# Side-chain swaps in a minibinder against a NIPSNAP family protein

Target, a NIPSNAP family containing protein from Actinomycetes: MLYEVREYMVIPGRLSTVIELFNEVTLGLFAKHEMDLVHIGRTWIGQESLNELVYTMRFNDLAEMESKWTAFLQDPEWIAAITAKEADGPLYQSIRRRLLDPGPFDVKAG

Starting binder, a 74-residue minibinder: MSEFEELLRRFKAGDIDYPAGRRLLRLAERLGIGDEELLQELEVAIETSPPVRQERVARKLERAARRQRRRSGQ

Here is the predicted structure of the unmutated complex.
């Protein structure tokens, strides 16, 4: 099992468009492709937080992560949506990714 | 043709899947091809796959690779 943490640095003025993209399309496509979204939020308090959103996905392994992202990125619904949302320019300045191994930690469920 | 040049050719053609795109980025980083800004643009293109951004980024990466080859040939 692994977690993928994604930090999206949004271009100033484009955050509302990105939130719209996620609510209207991206979150539904995560469900369609059985991608396990652990949490999502816009950074509220922190350094350089005004135009950032952060989310974590859980995958069984690297192969599942690559397979599911491959399928997501090839989905015509995704291609249409991201093309439409970027018609007036790019949404993202950068995307940072971390892959976390939870194995060293004995976190007890509930 | 090197693995980098083959992956770049596929990227320019829009014929690259996600794992291959990640490998292209990793090779560019390892070989010192492109500055930080270009590598950020490449990563965004790979992670979101917008067709227009992929073509523009591919051209920038090709130019950076040509500069790298000329320096290495000296």
């Amino acid at each position: 099992m692994l977690y993928e943490v994604r930090e999206y640095m949004v271009i100033p003025g484009r955050l509302s468009t990105v939130i719209e993209l996620f609510n209207e399309v991206t979150l539904g496509l995560f469900a369609k492709h059985e991608m396990d979204l652990v949490h999502i939020g816009r950074t509220w308090i922190g350094q350089e937080s005004l135009n950032e959103l952060v989310y974590t996905m859980r995958f069984n392994d690297l192969a599942e992560m690559e397979s599911k992202w491959t399928a997501f990125l090839q989905d015509p619904e995704w291609i249409a949506a991201i093309t439409a949302k970027e018609a007036d320019g790019p949404l993202y300045q950068s995307i940072r990714r971390r892959l976390l191994d939870p194995g060293p930690f004995d976190v007890k469920a509930g | 043709m090197s693995e980098f040049e083959e992956l770049l050719r596929r990227f320019k053609a829009g014929d690259i899947d996600y794992p291959a795109g990640r490998r292209l980025l990793r090779l560019a980083e390892r070989l010192g091809i492109g500055d930080e800004e270009l590598l950020q643009e490449l990563e965004v293109a790979i992670e979101t796959s917008p067709p227009v951004r992929q073509e523009r980024v591919a051209r920038k990466l090709e130019r950076a690779a040509r500069r790298q080859r000329r320096r290495s040939g000296q």

The site on the target combined a helical stretch, from Glu66 to Glu86, with the loop residues Pro90 and Tyr92 and strand residues including Arg6, Ser94, Ile95 and Arg97. It offered aromatic and aliphatic surface alongside charges of both signs.

All structures and binding effects described here were computed, and none was measured. Each round altered the binder and compared the variant with the baseline, the best design up to that point.

## Round 1: Gln40 and Val44

The first variant had methionine in place of Gln40 and leucine in place of Val44, both in the binder's third helix. Gln40 had rested against the target's Ser94, and Val44 against its Tyr92, Ser94 and Ile95.

Predicted affinity was far lower than the baseline's, and no reliable pose emerged. Leucine may have been too long for the space valine filled, but the paired swaps could not be judged separately.

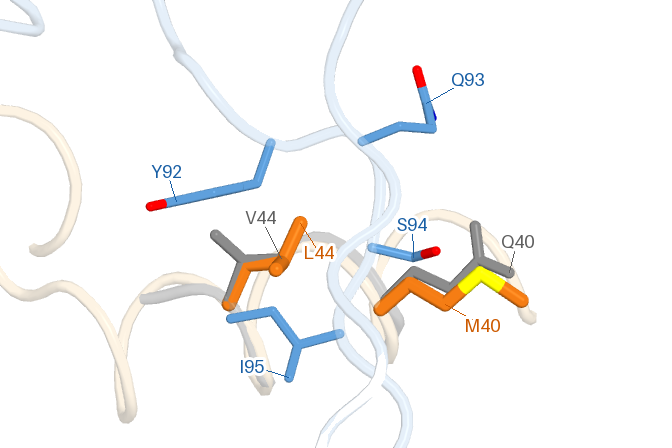
Methionine in place of Gln40 and leucine in place of Val44, overlaid on the baseline pose near target Tyr92, Ser94 and Ile95, with old side chains gray, new ones orange and target residues blue. Throughout, dashed lines are the polar contacts of just the one model drawn; the discussion ignores those that don't recur across predictions.

## Round 2: Arg22

Methionine went in place of Arg22, in the binder's second helix. The arginine had sat close to another positive charge, the target's Arg97.

The variant's affinity was estimated to be lower than the baseline's. Met22 only grazed target Arg97. Removing a like charge would ordinarily be expected to help, so the contacts left this loss unexplained.

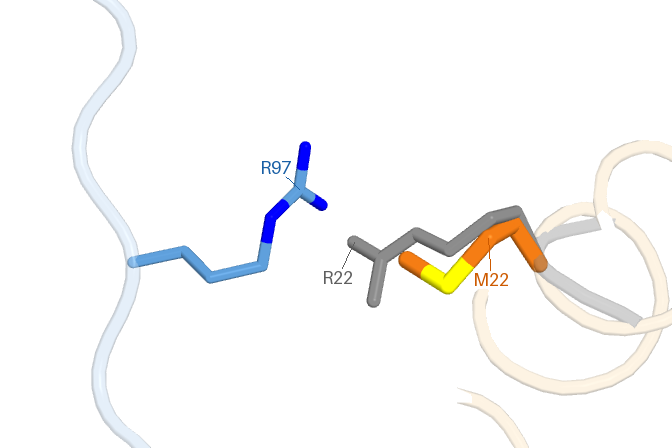
Methionine in place of Arg22, beside target Arg97.

## Round 3: Val44

This round put lysine in place of Val44, the binder residue nestled against target Tyr92, Ser94 and Ile95.

In short, the prediction was much worse binding. The complex could not be modelled with confidence. A long, charged side chain was probably a poor substitute for a compact hydrophobic one on this largely nonpolar patch.

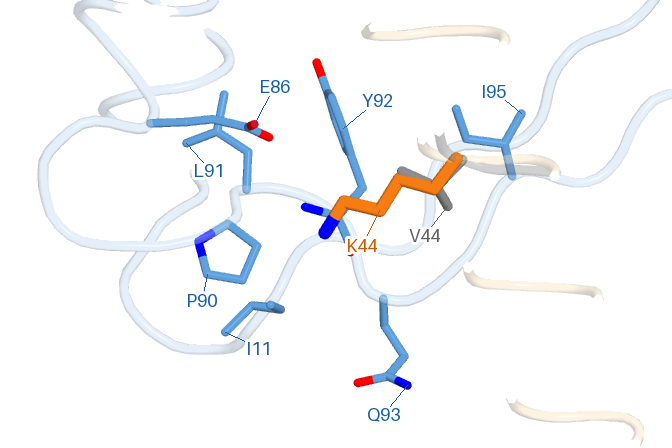
Lysine in place of Val44, overlaid on the baseline pose near target Tyr92, Gln93 and Ile95.

## Round 4: Asp17 and Pro19

The binder took leucine in place of Asp17 and glutamine in place of Pro19. Asp17, in a loop, had only brushed the target's Gln74, while Pro19, in the second helix, had leaned on its Glu66.

Against the baseline, computed affinity fell sharply, and the binder's placement became uncertain. Aspartate and proline often stabilize the start of a helix, so either swap might have disturbed the local structure.

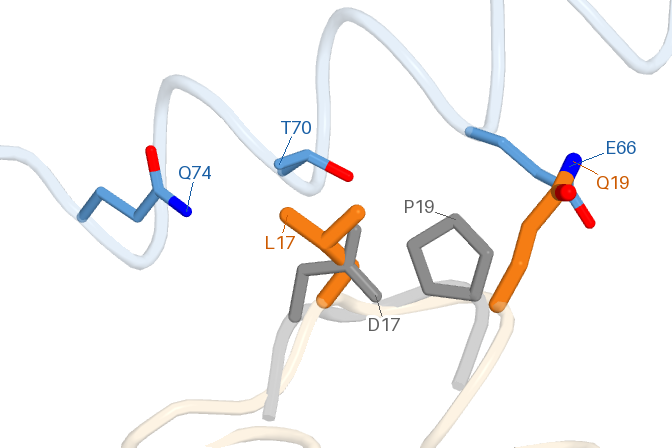
Leucine in place of Asp17 and glutamine in place of Pro19, overlaid on the baseline pose near target Glu66, Thr70 and Gln74.

## Round 5: Val44

Arginine was tried in place of Val44, which still lay against the target's Tyr92, Ser94 and Ile95.

Affinity was estimated to be far below the baseline's, with no dependable pose. As with lysine, the likely trouble was extra length and charge where a small nonpolar group had fitted.

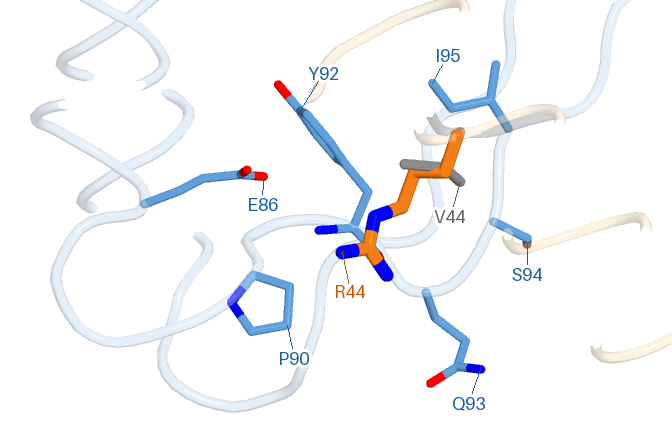
Arginine in place of Val44, overlaid on the baseline pose near target Tyr92, Ser94 and Ile95.

## Round 6: Arg70

Glycine went in place of Arg70, near the end of the binder's fourth helix. The arginine had made no lasting contact with the target.

The upshot was better predicted binding, and the variant became the baseline. Gly70 made no steady contact either. Elsewhere, binder Pro50 settled against target Ile82, Thr83 and Glu86, while binder Thr48 lost its backbone hydrogen bond to target Trp78. The effect was presumably indirect, and the contacts did not reveal its cause.

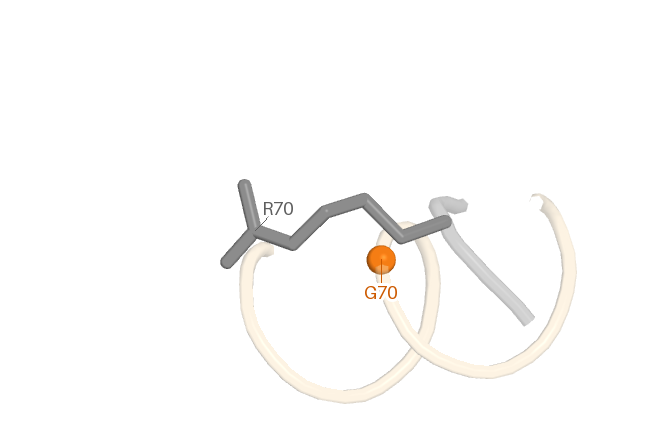
Glycine in place of Arg70, with no target residue near enough to be drawn.

## Round 7: Pro50 and Arg53

This variant carried lysine in place of Pro50 and tyrosine in place of Arg53. In the baseline, the loop residue Pro50 lay against target Ile82, Thr83 and Glu86, and Arg53, in the fourth helix, touched target Pro90.

Modelled affinity was much lower than the baseline's, and no convincing complex formed. The long lysine or the broad tyrosine ring may have crowded this edge of the site.

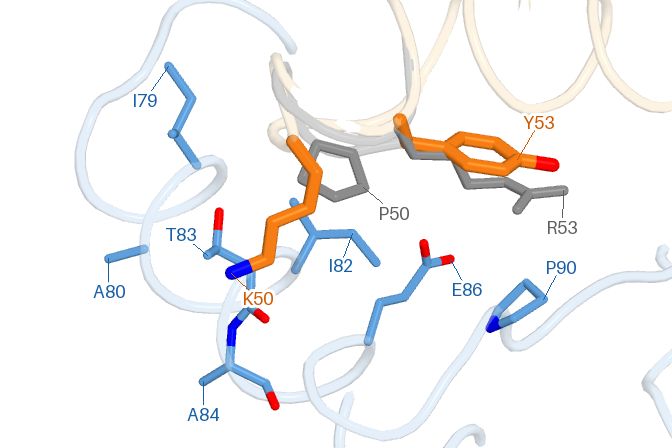
Lysine in place of Pro50 and tyrosine in place of Arg53, overlaid on the baseline pose near target Ile82, Thr83, Glu86 and Pro90.

## Round 8: Pro50

Alanine went in place of Pro50, the binder loop residue resting on target Ile82, Thr83 and Glu86.

The variant's affinity was estimated to be higher than the baseline's, and the swap was carried forward. Ala50 made only glancing contact with target Ile82 and Glu86. However, binder Thr48 regained its backbone hydrogen bond to target Trp78, and binder Ser49 packed against target Leu73 and hydrogen-bonded to its backbone. Binder Pro51 and Arg53 lost their packing against target Ile79 and Pro90, respectively. Removing the rigid proline ring probably let the loop settle into a better hydrogen-bonding position.

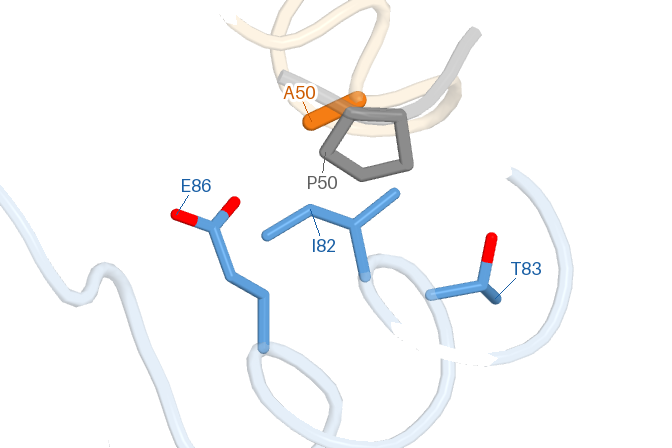
Alanine in place of Pro50, beside target Ile82, Thr83 and Glu86.

## Round 9: Glu47

The swap was asparagine in place of Glu47, in the binder's third helix. The glutamate had formed salt bridges with target Arg6 and Arg97 and also packed against Arg97.

The prediction came down to worse binding. Asn47 managed only a hydrogen bond to target Arg6. Binder Arg22 now packed against target Arg97, and binder Arg53 lost a hydrogen bond to the backbone of target Tyr92. A shorter, neutral amide probably could not replace a carboxylate between these arginines.

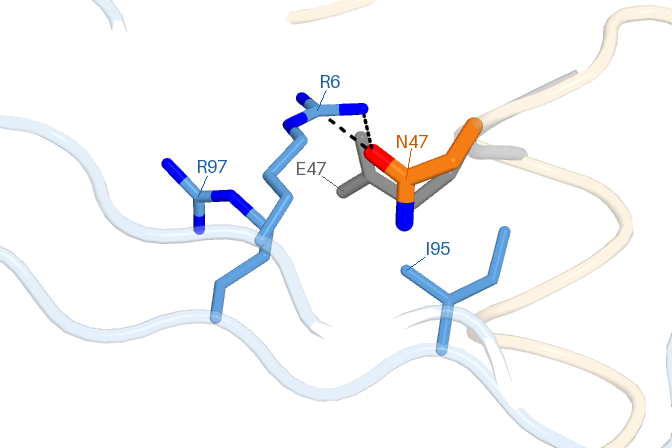
Asparagine in place of Glu47, beside target Arg6, Ile95 and Arg97.

## Round 10: Pro19 and Thr48

The binder received isoleucine in place of Pro19 and valine in place of Thr48. Pro19 had touched target Glu66. Thr48, in the third helix, had made a backbone hydrogen bond to target Trp78 and packed against target Tyr92.

Predicted affinity dropped far below the baseline's, leaving no trustworthy pose. Valine resembles threonine in shape but lacks its hydroxyl, which may have mattered locally. Losing the proline could equally have been responsible.

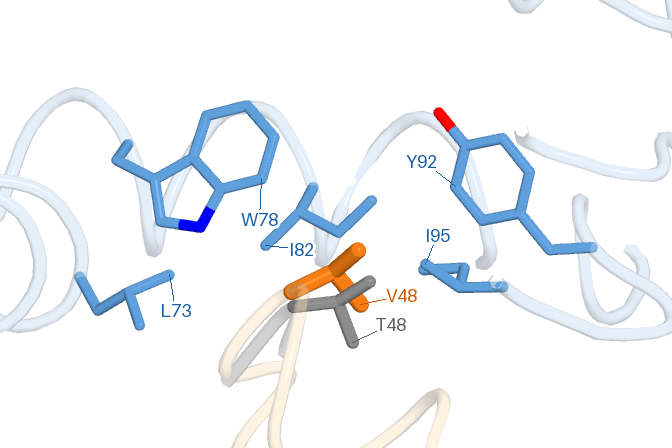
Valine in place of Thr48, near target Leu73, Trp78 and Tyr92.

## Round 11: Leu31 and Arg53

This round put glutamine in place of Leu31 and threonine in place of Arg53. Leu31, in the binder's second helix, had no steady target contact. Arg53 had formed a salt bridge with target Glu86 and a hydrogen bond to the backbone of target Tyr92.

Affinity was estimated to exceed the baseline's, so both swaps were kept. Gln31 remained out of steady contact, and Thr53 hydrogen-bonded to target Glu86. A short polar side chain may have engaged that glutamate with less loss of flexibility than arginine, but neither swap could be credited alone.

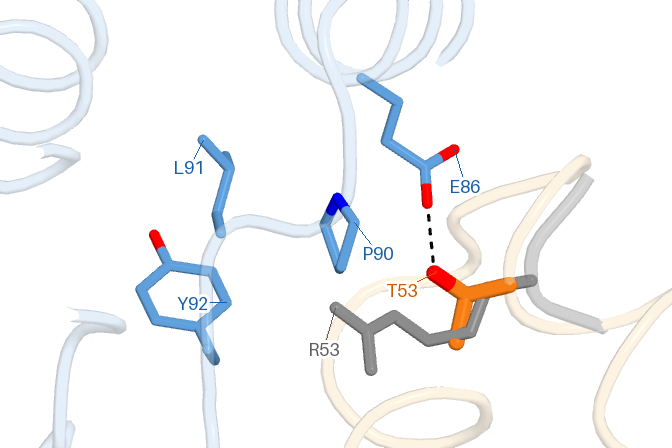
Threonine in place of Arg53, beside target Glu86, Pro90 and Tyr92.

## Round 12: Tyr18

Histidine went in place of Tyr18, in the binder's second helix. The tyrosine had hydrogen-bonded to target Arg6 and lain against target Trp69, Thr70 and Leu73.

In brief, binding was predicted to weaken. His18 still touched target Thr70 and Leu73, and it packed against and hydrogen-bonded to target Glu66, but it lost Arg6 and Trp69. The smaller ring apparently lacked the reach of tyrosine and its hydroxyl.

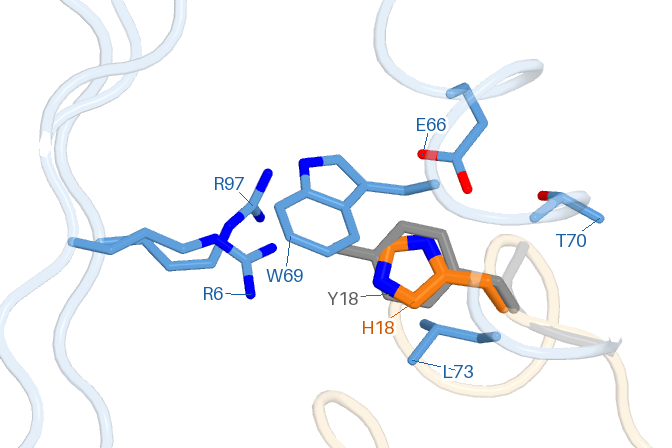
Histidine in place of Tyr18, among target Arg6, Glu66, Trp69, Thr70 and Leu73.

## Round 13: Thr48

Aspartate was tried in place of Thr48, which had linked the binder to target Trp78 through a backbone hydrogen bond and rested against target Tyr92.

Relative to the baseline, computed affinity was far lower, and the pose was unresolved. Burying a carboxylate among aromatic side chains was probably costly.

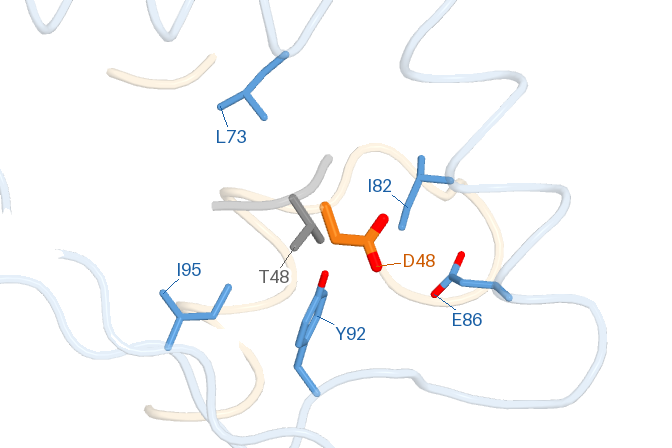
Aspartate in place of Thr48, overlaid on the baseline pose near target Leu73, Ile82 and Tyr92.

## Round 14: Tyr18 and Pro51

The variant had phenylalanine in place of Tyr18 and glutamine in place of Pro51. Tyr18 had bonded to target Arg6 and packed against target Trp69, Thr70 and Leu73. Pro51, in the fourth helix, had only skimmed target Ile79, Thr83 and Glu86.

Its affinity was estimated to be much lower than the baseline's, with no credible placement on the target. Phenylalanine lacks the hydroxyl for bonding to target Arg6, which fitted the histidine result, although losing Pro51 may also have contributed.

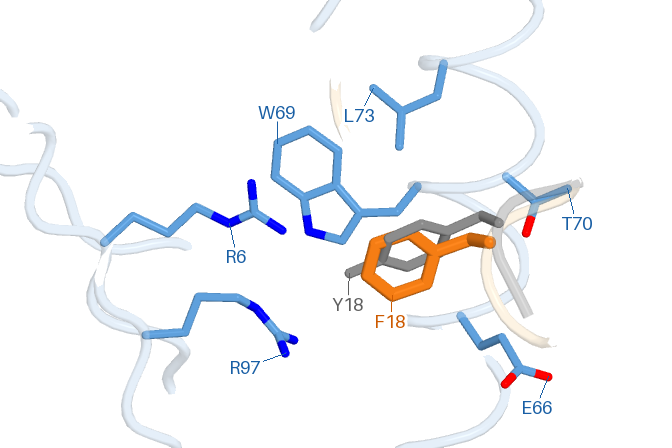
Phenylalanine in place of Tyr18, overlaid on the baseline pose near target Arg6, Trp69, Thr70 and Leu73.

## Round 15: Glu47

Serine went in place of Glu47, the binder's salt-bridge partner for target Arg6 and Arg97.

The forecast was much worse binding, and no reliable complex emerged. Serine is neutral like asparagine and shorter still, so it may have been unable to reach either arginine.

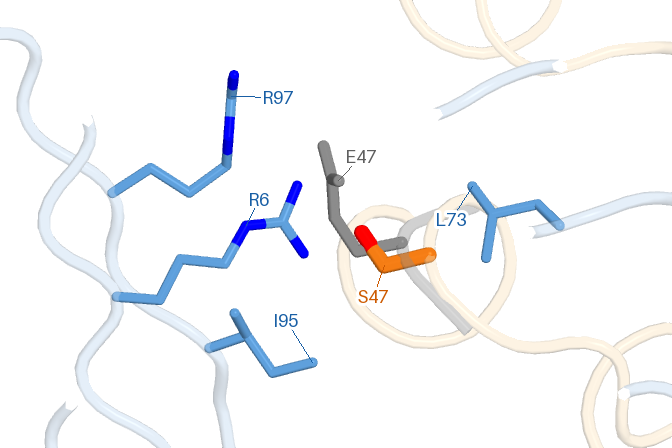
Serine in place of Glu47, overlaid on the baseline pose near target Arg6 and Arg97.

## Round 16: Glu43

The swap was glutamine in place of Glu43, a third-helix residue in only marginal contact with target Ile95 and Arg97.

Predicted affinity was far below the baseline's, and the binding pose became uncertain. Such light contacts did not explain so large a loss. Since glutamine keeps the size but drops the charge, longer-range attraction to target Arg97 may have mattered.

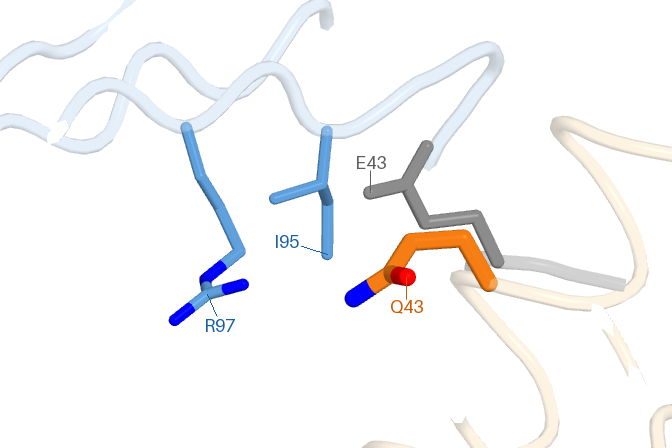
Glutamine in place of Glu43, overlaid on the baseline pose near target Ile95 and Arg97.

## Round 17: Val44 and Pro51

The binder took methionine in place of Val44 and histidine in place of Pro51. Val44 had sat against target Tyr92 and Ser94, while Pro51 had lightly touched target Ile79, Thr83 and Glu86.

Affinity was estimated to be far lower than the baseline's, with no dependable pose. The result fitted a size limit at binder position 44, even for nonpolar residues, but the proline swap clouded that reading.

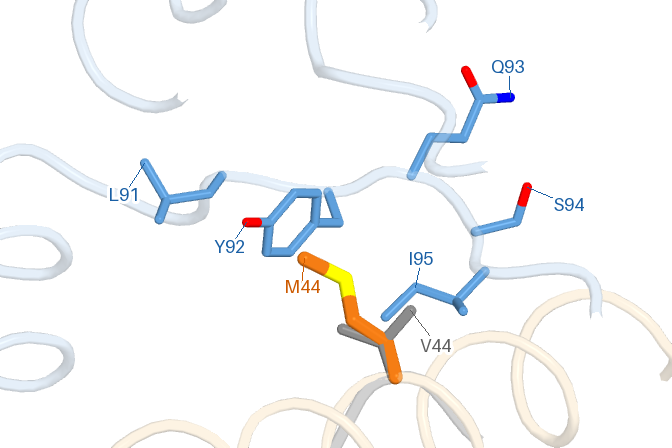
Methionine in place of Val44, overlaid on the baseline pose near target Tyr92, Ser94 and Ile95.

## Round 18: Pro19 and Glu43

This variant carried phenylalanine in place of Pro19 and arginine in place of Glu43. Pro19 had rested on target Glu66 and Thr70, and Glu43 had grazed target Ile95 and Arg97.

Put briefly, much weaker binding was predicted, and the complex could not be placed reliably. Arg43 may have repelled target Arg97, in keeping with the glutamine result, and Phe19 may have crowded the target helix.

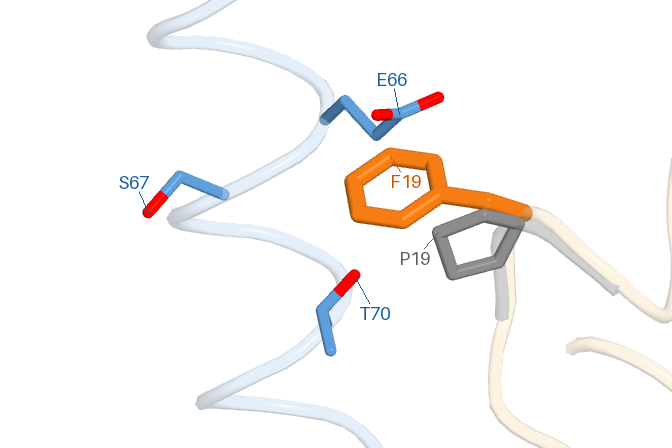
Phenylalanine in place of Pro19, overlaid on the baseline pose near target Glu66, Ser67 and Thr70.

## The best design

The best design came from round 11: MSEFEELLRRFKAGDIDYPAGRRLLRLAERQGIGDEELLQELEVAIETSAPVTQERVARKLERAARRQRGRSGQ

It had glutamine in place of Leu31, alanine in place of Pro50, threonine in place of Arg53 and glycine in place of Arg70. Its predicted binding was far better than the starting binder's, and its interface was modelled with confidence.

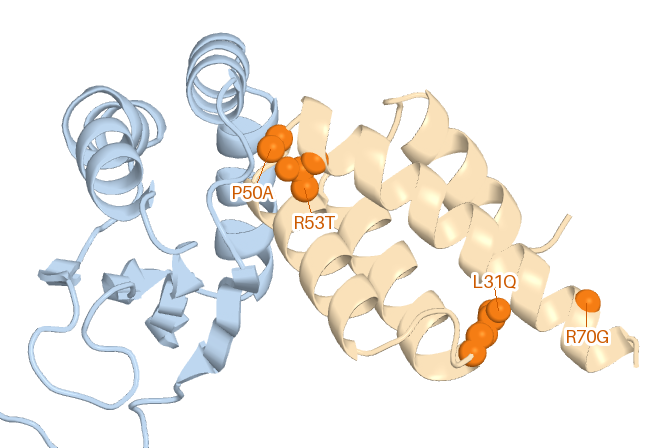
The final complex, with the target pale blue, the binder pale orange and side chains that differed from the start as orange spheres.

## What this target wanted

The predictions favored an interface carried by the binder's Tyr18, Val44, Glu47 and Thr48. Position 18 suited tyrosine, which covered target Trp69, Thr70 and Leu73 while bonding to Arg6. Position 47 needed a long acidic side chain for target Arg6 and Arg97, and a nearby acid at binder position 43 was also preferred. Compact, uncharged residues suited positions 44 and 48, against target Tyr92.

At the edge, alanine was favored over proline at binder position 50, probably because it let Ser49 engage target Leu73. Binder Thr53 offered a hydrogen bond to target Glu86, though its own benefit was never isolated.

The predictions argued against long or charged residues at binder position 44, aspartate at 48, removing the negative charge at 43 or 47, and methionine in place of Arg22. Every variant that replaced binder Pro19 or Pro51 also fared badly, but each carried a second swap, so the case for keeping those prolines was less certain.